# Side-chain substitutions in a minibinder against a Gemmiger thioesterase domain

A helical binder that lies against β-strands and loops faces a mixed chemical problem: it must cover nonpolar side chains while supplying partners for the polar groups it shields from water. Such a site was the subject here, on a thioesterase domain-containing protein from Gemmiger. All structures were modeled, and every effect on binding is a prediction drawn from them rather than a measurement.

Target sequence: MQTKDQMAGEQLQRLEQESGFMTHNGIQAVYCGEDRAVVQAQVGPNALNCHGTAHGGFLFSLADNCAGLLALADGCSYVTLDASFHFLRAAKPGDMVTATATPVRRGRTVLVERVELTGPDGREMAEGTFTMYRVSSEPPARLR

Starting 90-residue minibinder: MASLEGAERAVEFMREVIEKIEAGDITLKELRRRLKGVLNAASGMRELQMELIAVAGDAEDPENLPEILEKARGILEKLEAEAERLRAAQ

Predicted complex (target, then binder):
């Protein structure tokens, strides 16, 4: 793992604190490098579905946030174009859920990523494939 | 924020990892899964989580197991210290 190709802790904290979505949902940016990104969030009461487990939308948004973080390592601006996602195991209130994004293919305009969500004990909660579309060769304005 | 419960769980999980490596009783796939469990439990301990991510990256090659064991022992000491710090703060 190349350390000079990863974001510093200060950059990750600033990205967290300046994102209303991350602060509102308690999403923490743990790591971001060219080879992977990692985020975490605890399943809070506002993230529950009518069955009392983590809402699928909450889990998907954590995965999408992780995919976006990995895309930032390119130094370009991306948006999510498409995703296929599978919910494999319910997350309970209070569970910490960890998302890990890894690149599948880096094209000139399109970045395809795999995202895995894991829960307590490292068991897989969800997984999917995200297609990120490059909308600019410059980093997002909020990070400049 | 780090919690005492998370830190204590991370300690427990990492002790299990070390035990299994020492016994020669772990596949790389299981090692990676278990390290993800430690990473999950260590929420709020960003510096330690970064070390865990690096160790998990090394778990792609069985020839790295001796180095992984040494790093895991170092991480366990830090996790134990953090659990003690959190316990004292309550």
């Amino acid at each position: 793992m190349q350390t000079k190709d990863q974001m510093a802790g200060e950059q990750l904290q600033r990205l967290e604190q300046e994102s209303g979505f991350m602060t509102h949902n308690g999403i923490q940016a743990v790591y971001c490098g060219e080879d992977r990104a990692v985020v975490q969030a605890q399943v809070g009461p506002n993230a529950l579905n009518c069955h009392g487990t983590a809402h699928g939308g909450f889990l998907f948004s954590l995965a999408d946030n992780c995919a976006g973080l990995l895309a930032l390592a390119d130094g370009c601006s991306y948006v999510t174009l498409d995703a296929s996602f599978h919910f494999l195991r319910a997350a309970k209130p209070g569970d910490m859920v960890t998302a890990t994004a890894t690149p599948v293919r880096r094209g000139r305009t399109v970045l395809v990523e795999r995202v895995e969500l894991t829960g307590p004990d490292g068991r897989e909660m969800a997984e999917g494939t995200f297609t990120m579309y490059r909308v600019s060769s410059e980093p997002p304005a909020r990070l400049r | 924020m780090a919690s005492l419960e998370g830190a204590e769980r991370a300690v427990e999980f990492m002790r299990e990892v070390i035990e299994k490596i020492e016994a020669g009783d772990i596949t790389l796939k299981e090692l990676r899964r278990r390290l993800k469990g430690v990473l999950n439990a260590a929420s709020g301990m960003r510096e330690l989580q970064m070390e865990l991510i690096a160790v998990a990256g090394d778990a792609e090659d069985p020839e790295n197991l001796p180095e992984i064991l040494e790093k895991a022992r170092g991480i366990l000491e830090k996790l134990e210290a953090e659990a003690e710090r959190l316990r004292a703060a309550q």

The site combined strand residues, including V30, Y31, V38, Q40, M96, T98 and E116, with a loop spanning G119 to R123. The binder met it mainly through helices 2 and 3. Each trial modified the running best, initially the starting design, and all substitutions refer to the binder.

## Trial 1: Q49L/I53L/A54F

Upon Q49L/I53L/A54F, the complex was predicted to form far less readily, and the variant was discarded. In helix 3, Q49 had packed against target V30 and hydrogen-bonded to Q40, I53 had rested on target Y31 and V38, and A54 had made no steady contact. The variant had no reliable binding pose. Leucine cannot replace glutamine's hydrogen bond, a plausible cost, although the three changes were not separated.

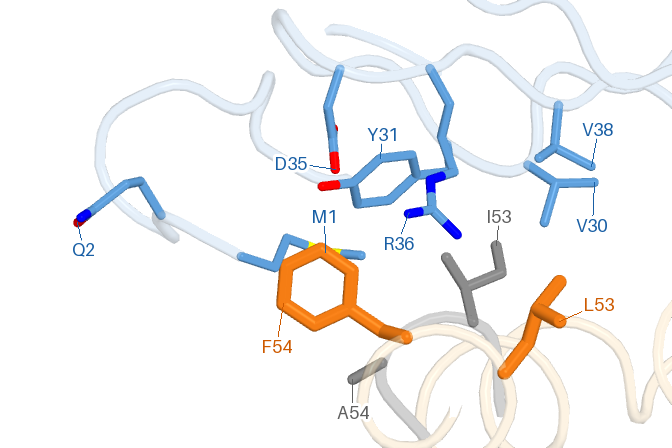
I53L and A54F overlaid on the earlier pose near target V30, Y31 and V38, with old side chains gray, new ones orange and target residues blue. These views use one predicted model apiece and draw its polar contacts as dashes; a bond that most other predictions lack is treated as absent in the text.

## Trial 2: G37A

G37A was expected to improve binding and became the running best. Glycine in helix 2 had only grazed target D121 and G122, whereas alanine packed against D121. The added methyl group probably filled a small gap beside the loop, and alanine also favors helix formation.

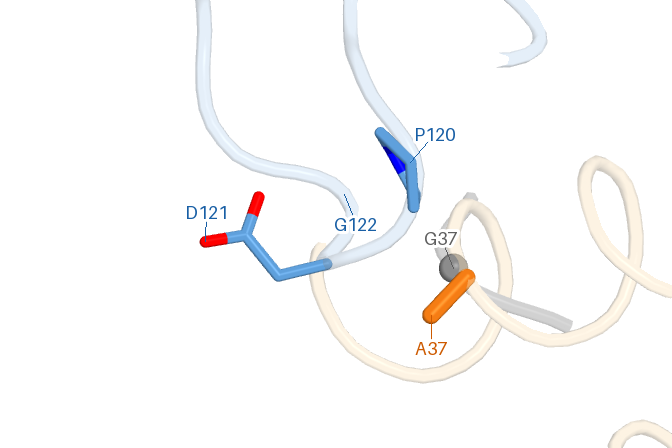
G37A beside target P120, D121 and G122.

## Trial 3: K36H/M50R/I53M

The K36H/M50R/I53M variant was predicted to bind less tightly than the running best and was dropped. In helix 2, K36 had formed a salt bridge with target E116, but the shorter, mostly neutral histidine merely brushed target T100. In helix 3, R50 replaced methionine's glancing contacts with a hydrogen bond to the target V30 backbone, and M53 kept isoleucine's packing partners. Binder S43 also lost its hydrogen bond to target Q40, and binder R33 its packing on R123. These losses may together have outweighed the new bond.

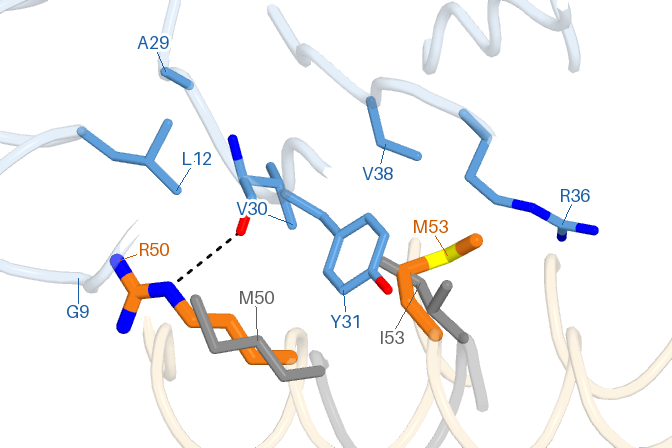
I53M and M50R near target V30, Y31, R36 and V38.

## Trial 4: L48I/G57P

The complex bearing L48I/G57P was likely tighter than with the running best, and both substitutions were carried forward. Position 48 in helix 3 made no steady target contact with either side chain. Further along, P57 packed against target R36, which glycine had scarcely reached, and binder R46 gained a hydrogen bond to the target V30 backbone. Proline's ring may have supplied useful surface, but neither substitution was tested alone.

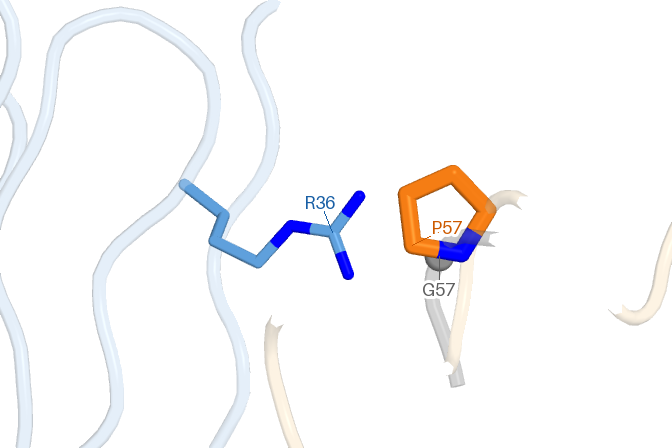
G57P beside target R36.

## Trial 5: M1P

Upon M1P, the modeled complex formed about as readily, leaving the running best unchanged. The terminal methionine had brushed target Q28, while proline made no steady contact. Binder R46 lost its bond to the target V30 backbone, suggesting that neither interaction was decisive.

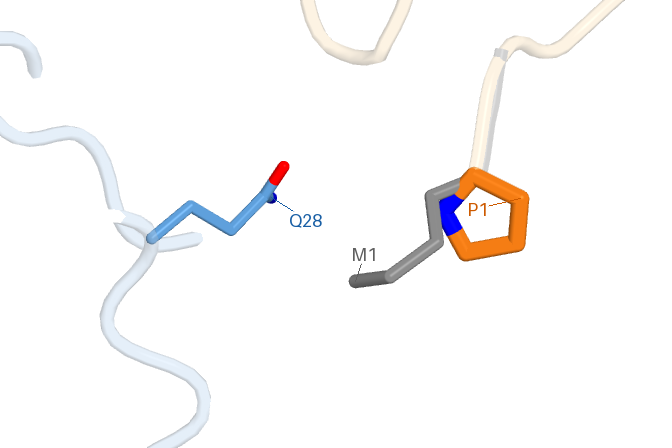
M1P near target Q28.

## Trial 6: R33L/N40F

R33L/N40F was expected to weaken binding greatly and was rejected. Both positions lay in helix 2. R33 had hydrogen-bonded to the target D121 backbone and packed on G122 and R123, despite sharing the latter's charge. N40 had hydrogen-bonded to target T98 and the M96 backbone while packing on M96 and P120. No dependable pose remained, perhaps because neither hydrophobic replacement could make those bonds.

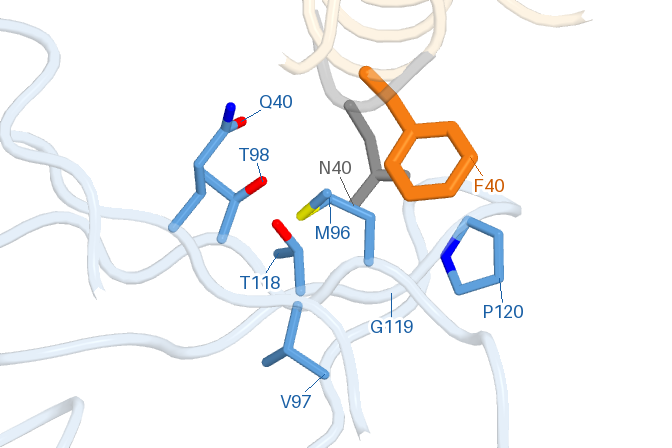
N40F among target Q40, M96, T98 and P120.

## Trial 7: A37H/Q49N

In the predictions, the A37H/Q49N variant bound far less tightly than the running best, and it was set aside. A37 had packed on target D121, and Q49 had engaged target V30 and Q40. The variant could not be placed with confidence. Histidine may have crowded the loop, or asparagine, one methylene shorter than glutamine, may have fallen short of its partners.

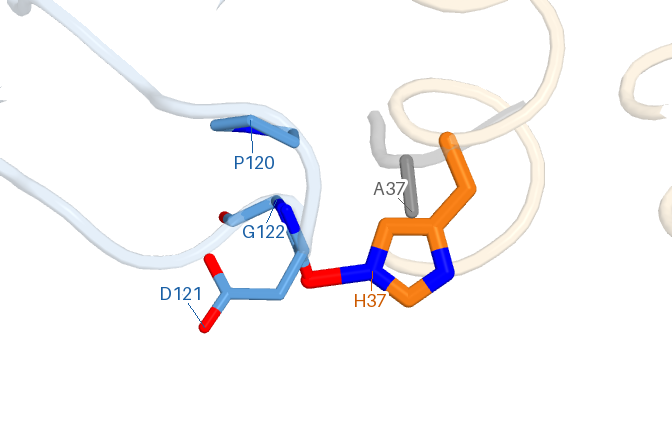
A37H beside target P120, D121 and G122.

## Trial 8: R46Y

The complex bearing R46Y was likely looser, so arginine stayed. From helix 3, R46 had formed a salt bridge with target E16 and hydrogen bonds to the backbone of target A29 and V30. Tyrosine only skimmed target Q6, G9 and V30. Although binder M50 gained packing on V30, this apparently did not compensate for losing a flexible, charged hydrogen-bond donor.

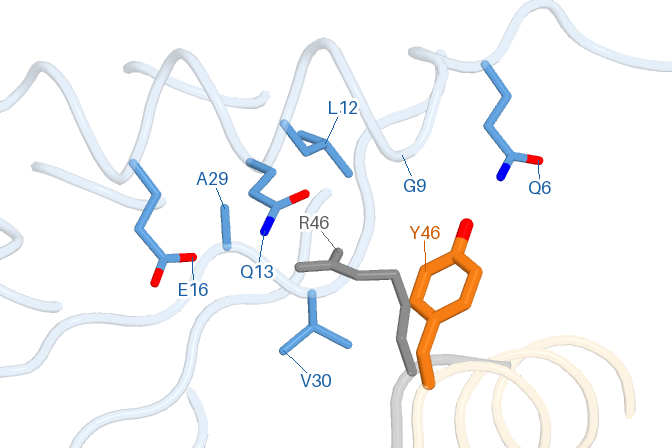
R46Y near target E16, A29 and V30.

## Trial 9: F13I/E19R/I21L

Upon F13I/E19R/I21L, the complex was computed to form about as readily, and the substitutions were not kept. All lay in helix 1. F13 had lightly touched target P120, isoleucine made no steady contact, and positions 19 and 21 stayed off the interface. Binder R9 gained a hydrogen bond to the target P120 backbone without evident net benefit.

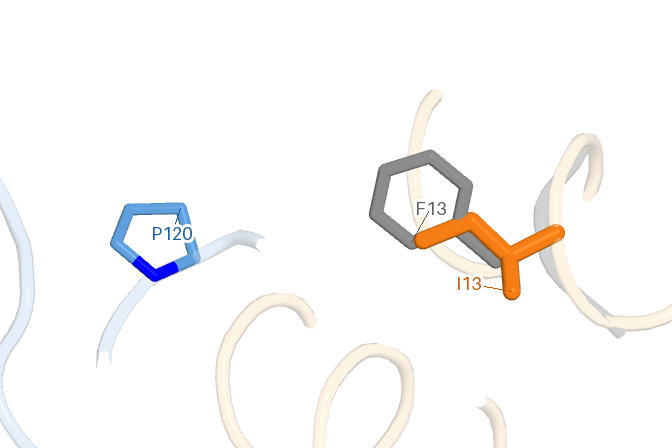
F13I near target P120.

## Trial 10: M1L/A37S/N40R

M1L/A37S/N40R was expected to weaken binding severely and was discarded. M1 had been peripheral, but A37 had packed on target D121 and N40 had bonded to target M96 and T98. The variant found no convincing pose. A long, charged arginine could have fitted poorly where asparagine sat, though the accompanying changes prevented firm attribution.

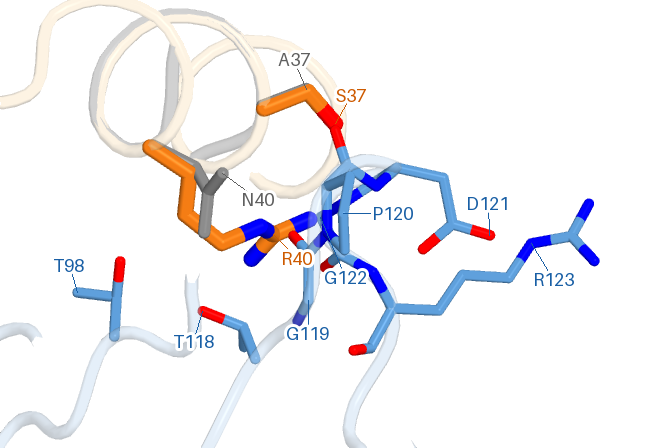
N40R and A37S overlaid on the earlier pose, near target T98, P120 and D121.

## Trial 11: N40M

Taken alone, N40M was predicted to bind far less tightly than the running best, and asparagine was retained. The hydrogen bonds to target T98 and the M96 backbone gave way to a model with no trustworthy pose. Methionine offers nonpolar surface but no amide, so this isolated change suggested that the position needed compact, polar chemistry.

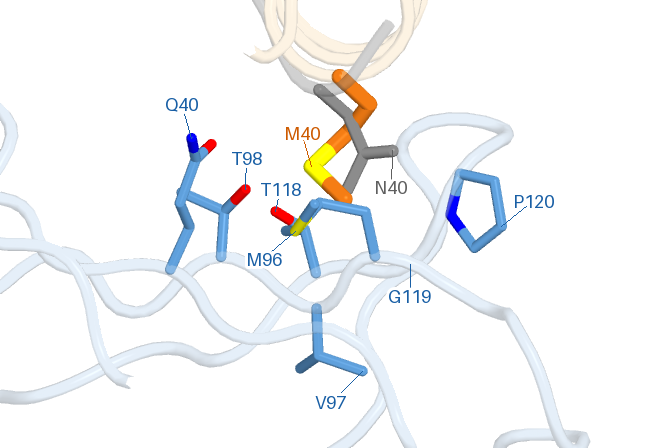
N40M among target Q40, M96, T98 and P120.

## Trial 12: F13L/N40M/R46K

The complex bearing F13L/N40M/R46K was likely much looser, and the variant was dropped. It gave no reliable pose after replacing F13 near target P120, the N40 amide at M96 and T98, and the R46 guanidinium at E16, A29 and V30. Because N40M alone had done the same, little could be inferred about the other substitutions.

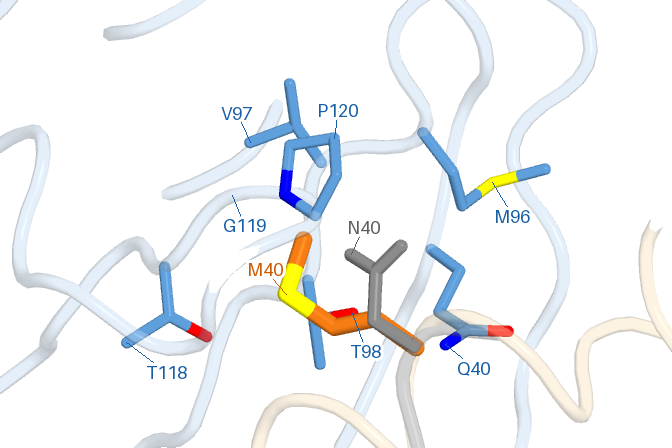
N40M overlaid on the earlier pose, near target M96, T98 and P120.

## Trial 13: A37H/G44L

Upon A37H/G44L, the complex was predicted to form far less readily, and the pair was rejected. A37 had packed on target D121, while G44, in the loop between helices 2 and 3, had grazed target Q28. The binder's placement became uncertain. The shared outcome of both A37H variants was consistent with limited room at position 37, although leucine could also have strained a turn suited to glycine.

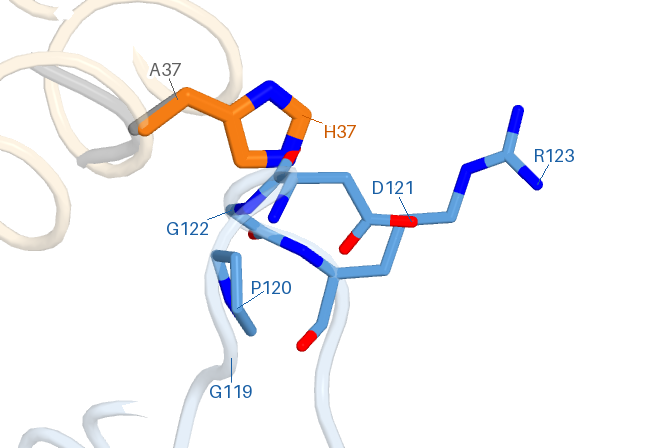
A37H overlaid on the earlier pose, beside target residues G119 to R123.

## Trial 14: L39W

L39W was expected to weaken binding sharply and was not adopted. L39 in helix 2 had hydrogen-bonded to target Q40 through its backbone. Tryptophan has the same backbone, yet no credible pose emerged, so its bulky indole probably prevented the helix from approaching the strands closely.

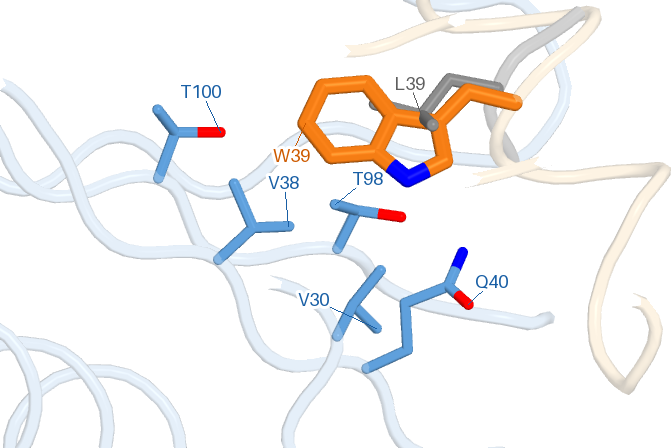
L39W near target V38, Q40 and T98.

## Trial 15: M1P/E8R/M50V

The M1P/E8R/M50V variant was predicted to bind more tightly and became the running best. P1 gave up methionine's light touch on target Q28, position 8 in helix 1 remained off the interface, and V50 packed on target Y31 as methionine had. The contacts did not explain the gain. M1P alone had been neutral, which pointed tentatively to E8R, M50V or the combination.

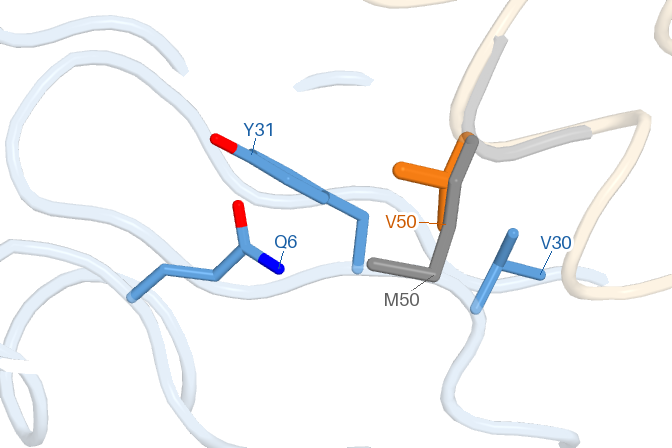
M50V near target Q6, V30 and Y31.

## Trial 16: K36I/L39M/N40S

The complex bearing K36I/L39M/N40S was likely far looser, and the variant was discarded. I36 packed on target G122 in place of the salt bridge to E116. M39 packed on target V38 and T98, but the backbone bond to Q40 disappeared. S40 only grazed the target, losing asparagine's hydrogen bonds, and binder S43 lost its hold on target Q40 and M96. New packing apparently could not replace this polar network.

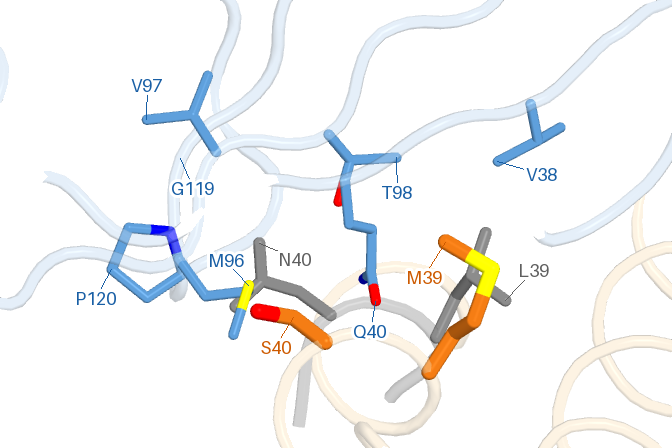
N40S and L39M near target V38, Q40, M96 and T98.

## Trial 17: E60K

Upon E60K, the modeled complex formed about as readily, and glutamate was kept. Neither side chain at this helix 3 position contacted the target steadily, which probably explained the indifference to charge reversal.

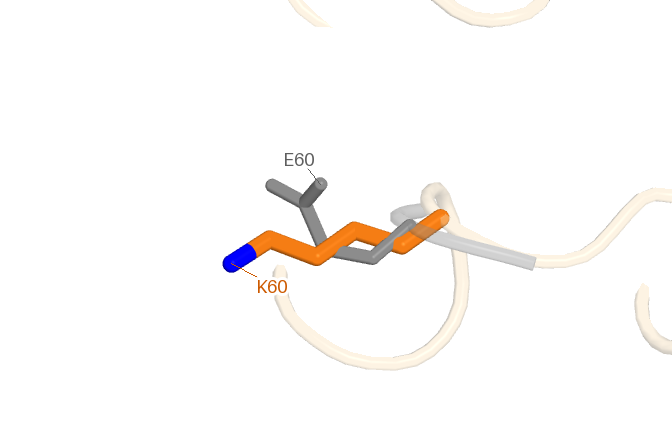
E60K, with no target residue close enough to be drawn.

## The resulting design

The best design came from trial 15 and carried M1P/E8R/G37A/L48I/M50V/G57P. It was predicted to bind far better than the starting design, with a confidently modeled interface.

Final sequence: PASLEGARRAVEFMREVIEKIEAGDITLKELRRRLKAVLNAASGMREIQVELIAVAPDAEDPENLPEILEKARGILEKLEAEAERLRAAQ

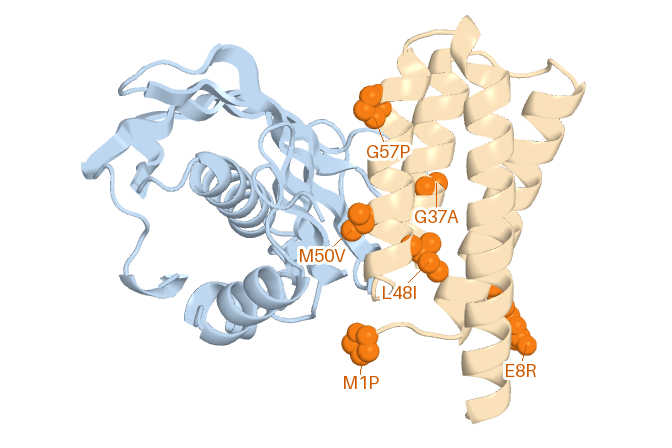
The whole final complex, with the target pale blue, the binder pale orange and side chains that differ from the start shown as orange spheres.

## What the predictions favor

The predictions favored a closely fitted polar core. Binder N40 supplied a compact amide for target T98 and the M96 backbone, and every variant replacing it fared far worse, although only methionine was tested alone. Target Q40 was held by binder S43, Q49 and the L39 backbone. Long, positive side chains flanked this core: binder K36 paired with target E116, while R33 and R46 bonded to the target backbone at D121 and V30. Of these three, only R46 was tested in isolation.

Modest nonpolar side chains completed the interface, with binder A37 against target D121, V50 on Y31, and I53 on Y31, R36 and V38. The models argued against tryptophan at position 39, tyrosine at 46 and, less certainly, histidine at 37. More generally, they disfavored trading hydrogen bonds and salt bridges for hydrophobic bulk.